Nanobody variants against bleomycin resistance protein

Target, bleomycin resistance protein: MPGNINTPSFGRACPILRIFDEAKAREFYVDFLGFSVDWEHRFGENFPLYMQISRAGLVLHLSGHHGDATPGSTVFVETVGVQTYQRELAAKDYTYMKPVVETLPWGKQMEVTDPFGNRIRFCERQEAKSA

Starting nanobody, numbered sequentially along the chain: QVQLVESGGGLVQAGASLRLSCAASGSFGSSFMAHMGWYRQAPGKQRELVAAILVISGTINYADSVKGRFTISRDRAKNMVYLQMNSLKPEDTAVYYCNFVSLGFDGPKESWGQGTQVTVSS

Predicted complex (target, then binder):
Amino acid sequence: MPGNINTPSFGRACPILRIFDEAKAREFYVDFLGFSVDWEHRFGENFPLYMQISRAGLVLHLSGHHGDATPGSTVFVETVGVQTYQRELAAKDYTYMKPVVETLPWGKQMEVTDPFGNRIRFCERQEAKSA
Amino acid sequence: QVQLVESGGGLVQAGASLRLSCAASGSFGSSFMAHMGWYRQAPGKQRELVAAILVISGTINYADSVKGRFTISRDRAKNMVYLQMNSLKPEDTAVYYCNFVSLGFDGPKESWGQGTQVTVSS
């Protein structure tokens, strides 16, 4: 049996990202990036939105609440199929960015920036070849 | 299961102050965020949010109608939330409810107290 009280283990992290405009958030994360809204919550009519979104095993929280997250956060996401995802995104009519895949020493990476300055780096790592 | 017990309501004159308390106990479960708040409901009106506080960060939100007059606060050690109500007006007359909301992977789950009556006379 893995794990016991004397040897802690950790599960997957769920990033919480700060948002300031619900319509812009949905346009970027749902319409552009293709995430699904799992659920959302608001404490009152003019109070901030809190939202869980997901796609293909990645779960993010988007919070309009002051203090839940620092604006302009960056999330690194290990990815399979980053070129296919870039082609999907490039085919969409999103006015504010054209995503590109960059080749790095450790793999291929596509960075996207949301309307609030948060960044997601979808990186498909490239293993060193055996000699 | 969270249990909430309000206290501190009563009958007061306009311009007076009251302090409401809410004691939380029981099983809180797993959550990423929790929010404690005060709602009120006047006769014939819908329940409205008055003030709320994020349990972890301490971030506070107020309804416009109470800003500058009401103050929400929390005693983390005693698991209490308070609503200090100053400069009370007849329009503040309502049943005040404590509310706890936890947000987990399966969505929001809410608990409510039984309410405490606040009556402000001219």

All structures and binding outcomes described here were computed, and none was measured.

The first variant, I60T+N61E, altered binder CDR2, where I60 had no steady target contact and N61 lay against target F47. Our model suggested that the pair made little difference to recognition, and the starting design remained the reference. E61 kept the F47 contact and T60 stayed off the interface, so both side chains appeared tolerable.

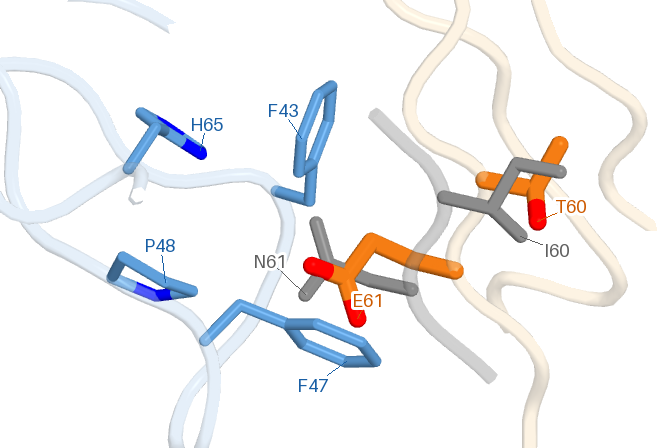
I60T+N61E with target F43, F47, P48 and H65, showing old side chains in gray, new ones in orange and target residues in blue. In every panel, a dashed line is a polar contact in that particular model; the text goes by what most predictions agree on, which may be fewer bonds.

T59I+G107F replaced a CDR2 threonine that grazed target H66 and G67 and a CDR3 glycine that grazed target W39. This binder was predicted to underperform the reference. It could not be placed reliably, leaving no contacts to explain the loss.

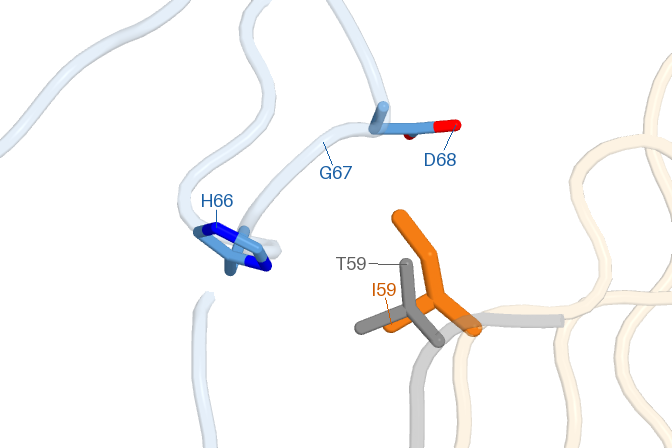
T59I with target H66, G67 and D68.

L54F+T59L enlarged two CDR2 residues, L54 having brushed target F43, H65 and D68, and T59 target H66 and G67. The variant was modelled to engage about as strongly as the reference and was not kept. F54 met target F43, F47 and H65, and L59 met H66, but binder L49 left F43. The added contacts brought no evident net benefit.

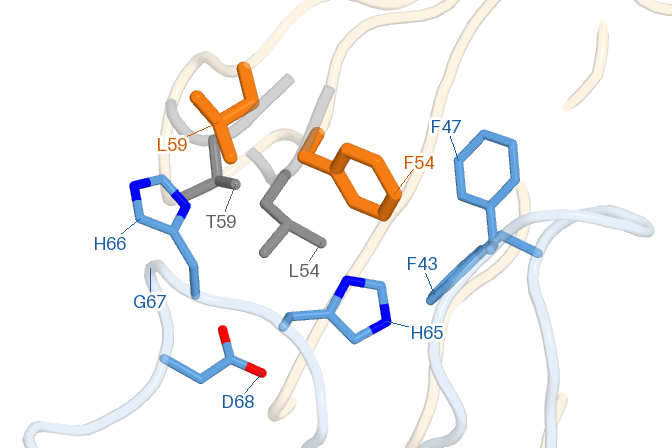
L54F+T59L with target F43, F47 and H65 through D68.

M33F+G107Y put aromatic rings in place of CDR1 M33, which rested on target Y50, and G107, beside target W39. Our model suggested that this severely hindered recognition. No dependable pose emerged, and either ring could have been responsible.

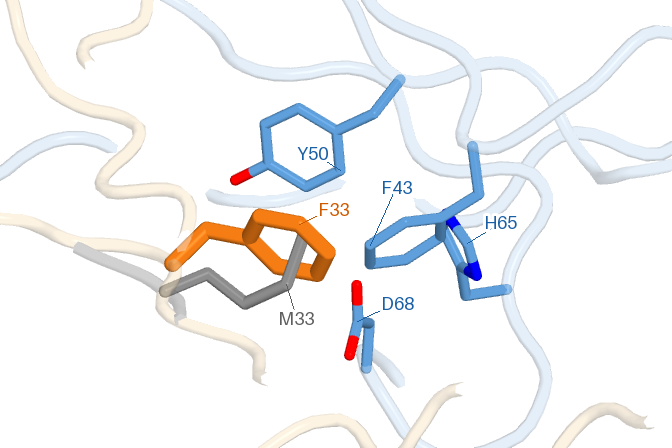
M33F with target F43, Y50, H65 and D68.

H35V+N61I replaced polar residues in CDR1 and CDR2 that lay against target F43 and F47, respectively. This binder fell short of the reference in predicted binding. V35 still touched F43 and I61 reached both rings, so the contacts did not explain the decline.

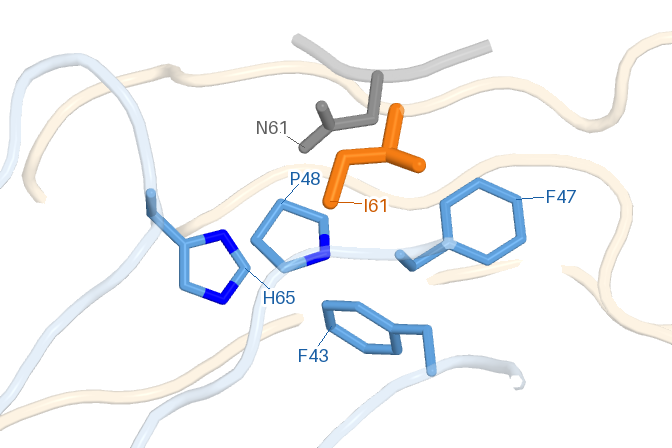
N61I with target F43, F47, P48 and H65.

G104Y+G107K replaced two CDR3 glycines near target W39, to which the G104 backbone was hydrogen-bonded. Computed engagement was far weaker than for the reference, and the binding arrangement was uncertain. Glycine permits tight turns and close backbone approaches, which this loop may have needed.

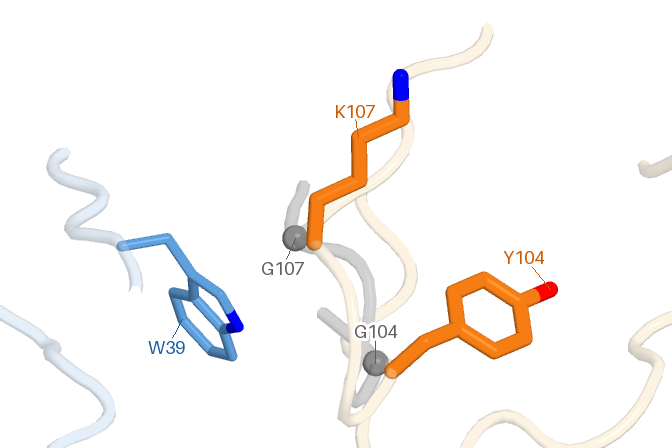
G104Y+G107K with target W39.

T59L+F105L combined a replacement near target H66 and G67 with one at CDR3 F105, which contacted target V59 and made backbone hydrogen bonds to target W39 and Q52. Our model suggested that the pair hindered recognition. L59 made only glancing contacts, while L105 kept the Q52 bond but lost W39 and V59. The ring may have helped seat the loop.

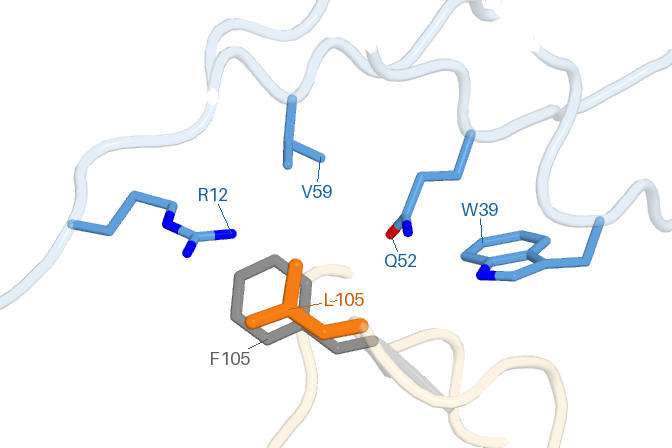
F105L with target R12, W39, Q52 and V59.

T59I+F105L changed the same two residues, with isoleucine now at the position bordering target H66 and G67. This binder was also predicted to underperform the reference. I59 settled against G67, but L105 again lost target W39 and V59, making the shared replacement the likelier cause.

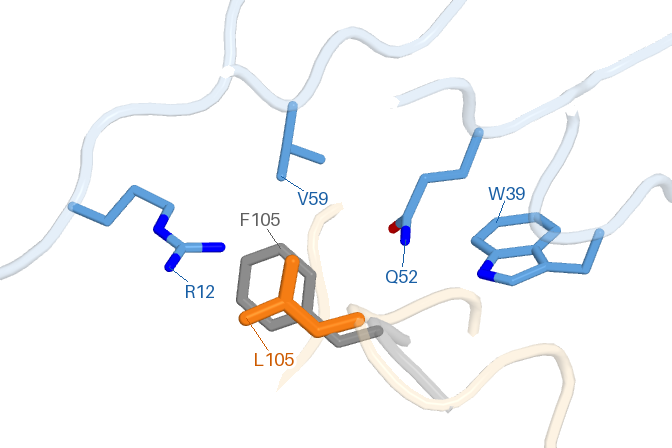
F105L with target R12, W39, Q52 and V59.

L103Y+P108T altered two CDR3 residues that lay on target W39 and H41, with L103 also reaching target Y50. The variant was modelled to engage less strongly than the reference. Y103 kept those contacts and added a hydrogen bond to H41, but T108 lost H41 and binder F105 lost its backbone bond to W39. The new bond may not have offset a shift in the loop.

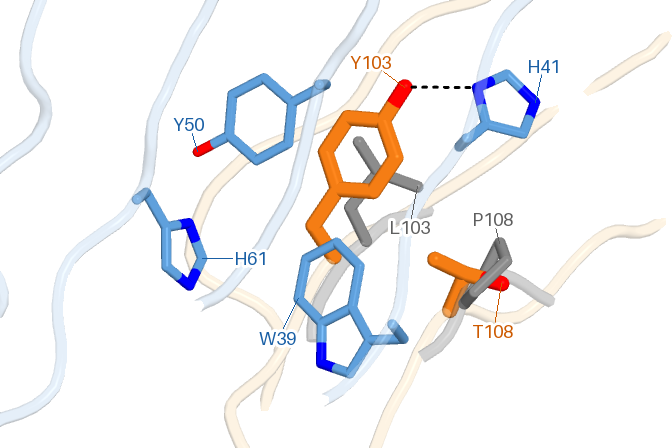
L103Y+P108T with target W39, H41, Y50 and H61.

M33L+H35G changed the CDR1 residues resting on target Y50 and F43, respectively. Our model suggested that this enhanced recognition, and the variant became the reference. L33 spanned target F43, Y50 and H65, while G35 only skimmed F43. Binder L54 gained contact with F43 and A52 with target F47, as framework L49 left both rings for target G44. Removing the histidine may have let neighboring nonpolar side chains fit around F43, though neither replacement was tested alone.

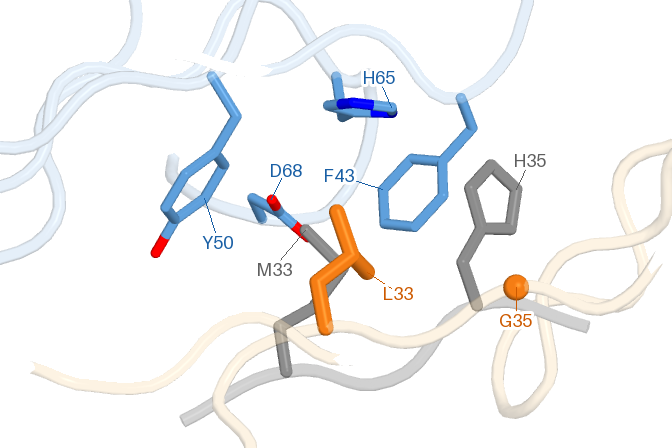
M33L+H35G with target F43, Y50, H65 and D68.

On that background, V101I+P108R enlarged CDR3 V101, which touched target H41 and F43, and P108, which touched target W39 and H41. This binder was predicted to fall far below the reference and had no reliable pose. Crowding near H41 or loss of proline's rigidity were possible causes.

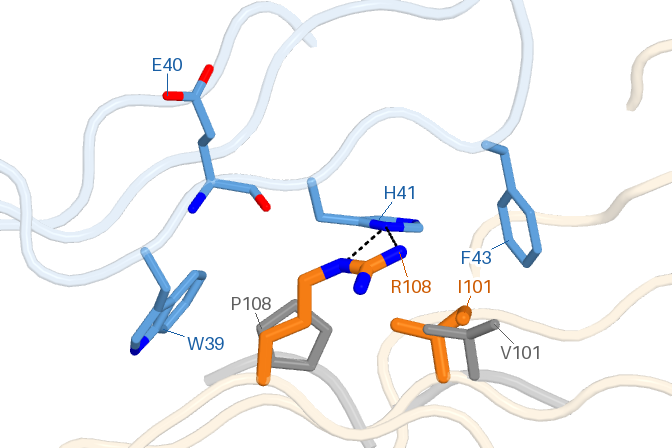
V101I+P108R with target W39, E40, H41 and F43.

G107L+P108S replaced the adjacent CDR3 glycine and proline, which respectively grazed target W39 and lay on W39 and H41. Computed engagement was much weaker than for the reference, with no trustworthy placement. Both residues strongly influence backbone shape, so the loop may have lost its fit.

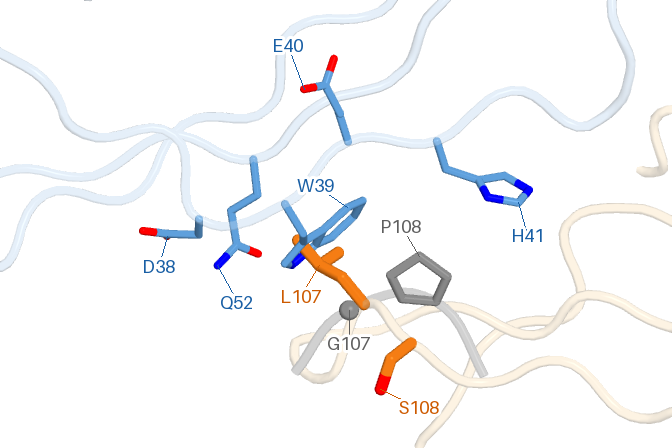
G107L+P108S, overlaid on the reference pose, with target D38 through H41 and Q52.

A34S+G107T introduced small hydroxyl side chains at CDR1 A34, in slight contact with target F43, and at G107, beside target W39. Our model suggested that they hindered recognition. T107 still skimmed W39, but S34 had no steady contact. Binder L33 lost target F43 and H65, while L49 returned to F43 and F47. This partial reversal of the earlier repacking may have contributed.

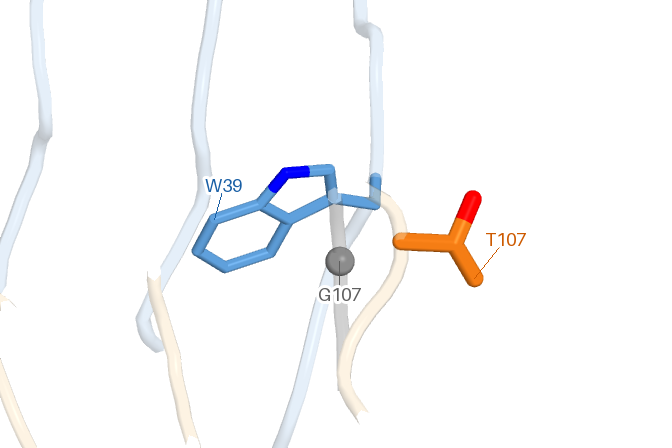
G107T with target W39.

G35I+G107W placed large side chains at glycines that brushed target F43 and W39, respectively. This binder was predicted to underperform the reference by a wide margin and could not be positioned with confidence. Every variant replacing G107 had now fared worse, suggesting a need for glycine, although each carried a second replacement.

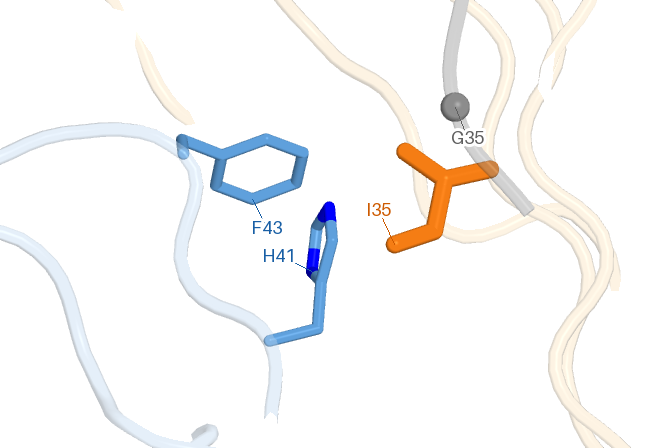
G35I with target H41 and F43.

G35A+F105L added a methyl group beside target F43 and removed a ring that, in this reference, contacted target R12, C14 and V59. The variant was modelled to engage less strongly than the reference. A35 met F43, and L105 kept the backbone bonds to target W39 and Q52 but lost the ring's contacts. Leucine therefore seemed too small to cover that patch, though A35 may have shared the blame.

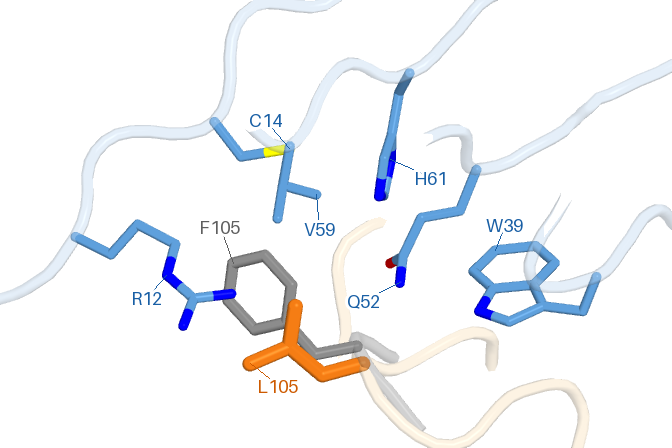
F105L with target R12, C14, W39, Q52, V59 and H61.

L54I+I60T altered CDR2 L54, now lying on target F43 and F47, and I60, which just reached F47. Our model suggested that the pair enhanced recognition, and it was carried forward as the reference. I54 kept both rings and added target H65, while T60 remained marginal. Isoleucine's different branching may have fitted better, but the contribution of T60 was not isolated.

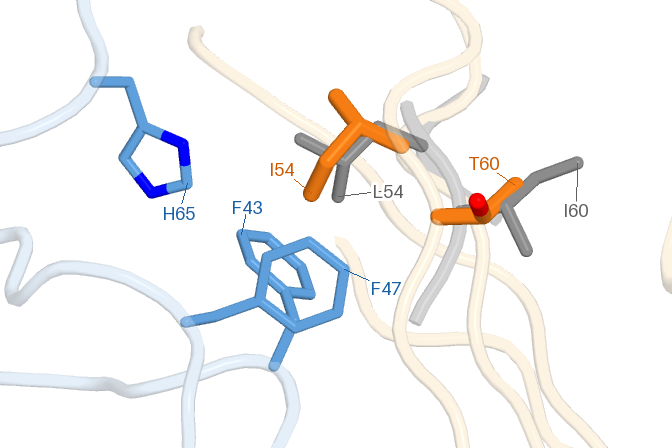
L54I+I60T with target F43, F47 and H65.

F32L+P108D replaced a CDR1 ring lying on target C14 and H61 and the proline on target W39 and H41. This binder trailed the reference badly in predicted binding and gave no credible pose. Like every variant lacking P108 it lost ground, though the missing ring could also have mattered.

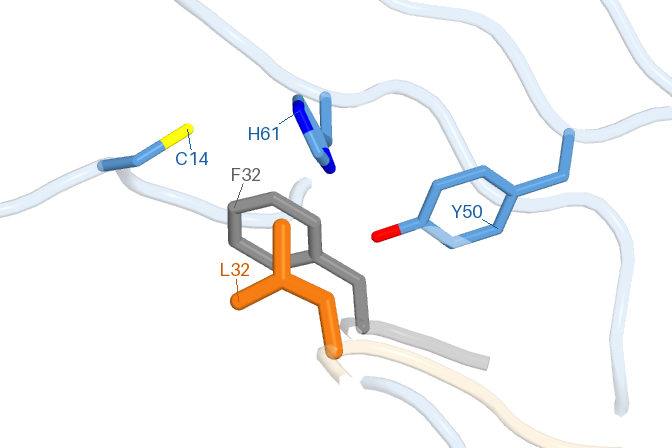
F32L with target C14, Y50 and H61.

T59E+N61L changed two CDR2 residues that now touched target F47, with N61 also contacting target N46 and hydrogen-bonding to its backbone. The variant was predicted to engage more strongly than the reference and replaced it. E59 hydrogen-bonded to target H65 and lay against H66, while L61 gave up N46 and covered target F43 and F47. Binder L49 regained both rings and Y39 its bond to the F43 backbone, although A52 and I54 left F47 and L103 left F43. A carboxylate plausibly suited the histidines, and leucine the rings. Isoleucine at 61 had reached the same rings in a poorer variant, so shape or accompanying replacements probably mattered too.

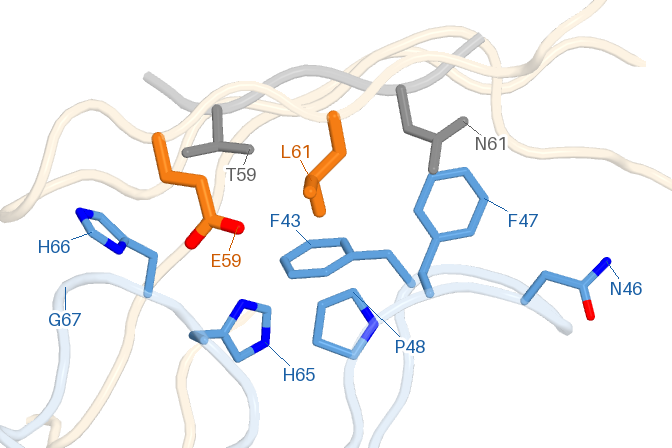
T59E+N61L with target F43, N46, F47, P48 and H65 through G67.

The best design carried M33L+H35G+L54I+T59E+I60T+N61L. Its predicted binding was far better than that of the start, with moderate confidence in the modelled interface.

Final nanobody: QVQLVESGGGLVQAGASLRLSCAASGSFGSSFLAGMGWYRQAPGKQRELVAAIIVISGETLYADSVKGRFTISRDRAKNMVYLQMNSLKPEDTAVYYCNFVSLGFDGPKESWGQGTQVTVSS

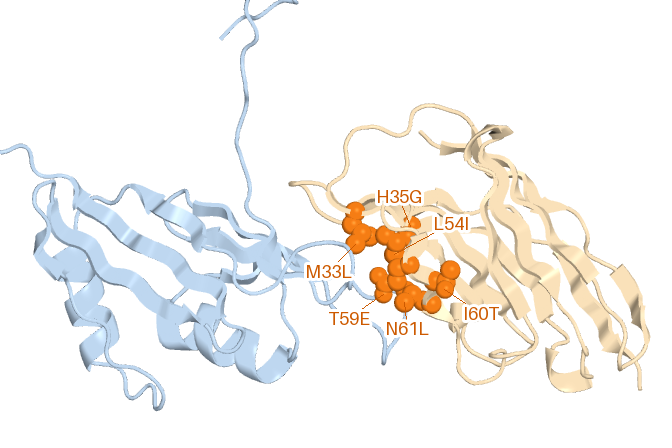
The final complex, with the target pale blue, the binder pale orange and side chains differing from the start as orange spheres.

Overall, the predictions favored aliphatic side chains at binder positions 33, 49, 54 and 61 around target F43, with L49 and L61 also covering F47, L33 reaching Y50, and binder Y39 bonding to the F43 backbone. They favored glycine at binder 35 and a hydrogen-bonding glutamate at 59 beside target H65 and H66. Because replacements came in pairs, these individual preferences remained inferences.

The predictions also favored leaving CDR3 intact, with V101, L103 and P108 against target H41, the latter two also on W39, and the F105 backbone bonded to target W39 and Q52. Aromatic rings were favored at binder 105, against target R12, C14 and V59, and more tentatively at 32, against target C14 and H61. The changes to avoid, on these predictions, were shrinking F105 to leucine and replacing G107 or P108, with weaker evidence against replacing G104.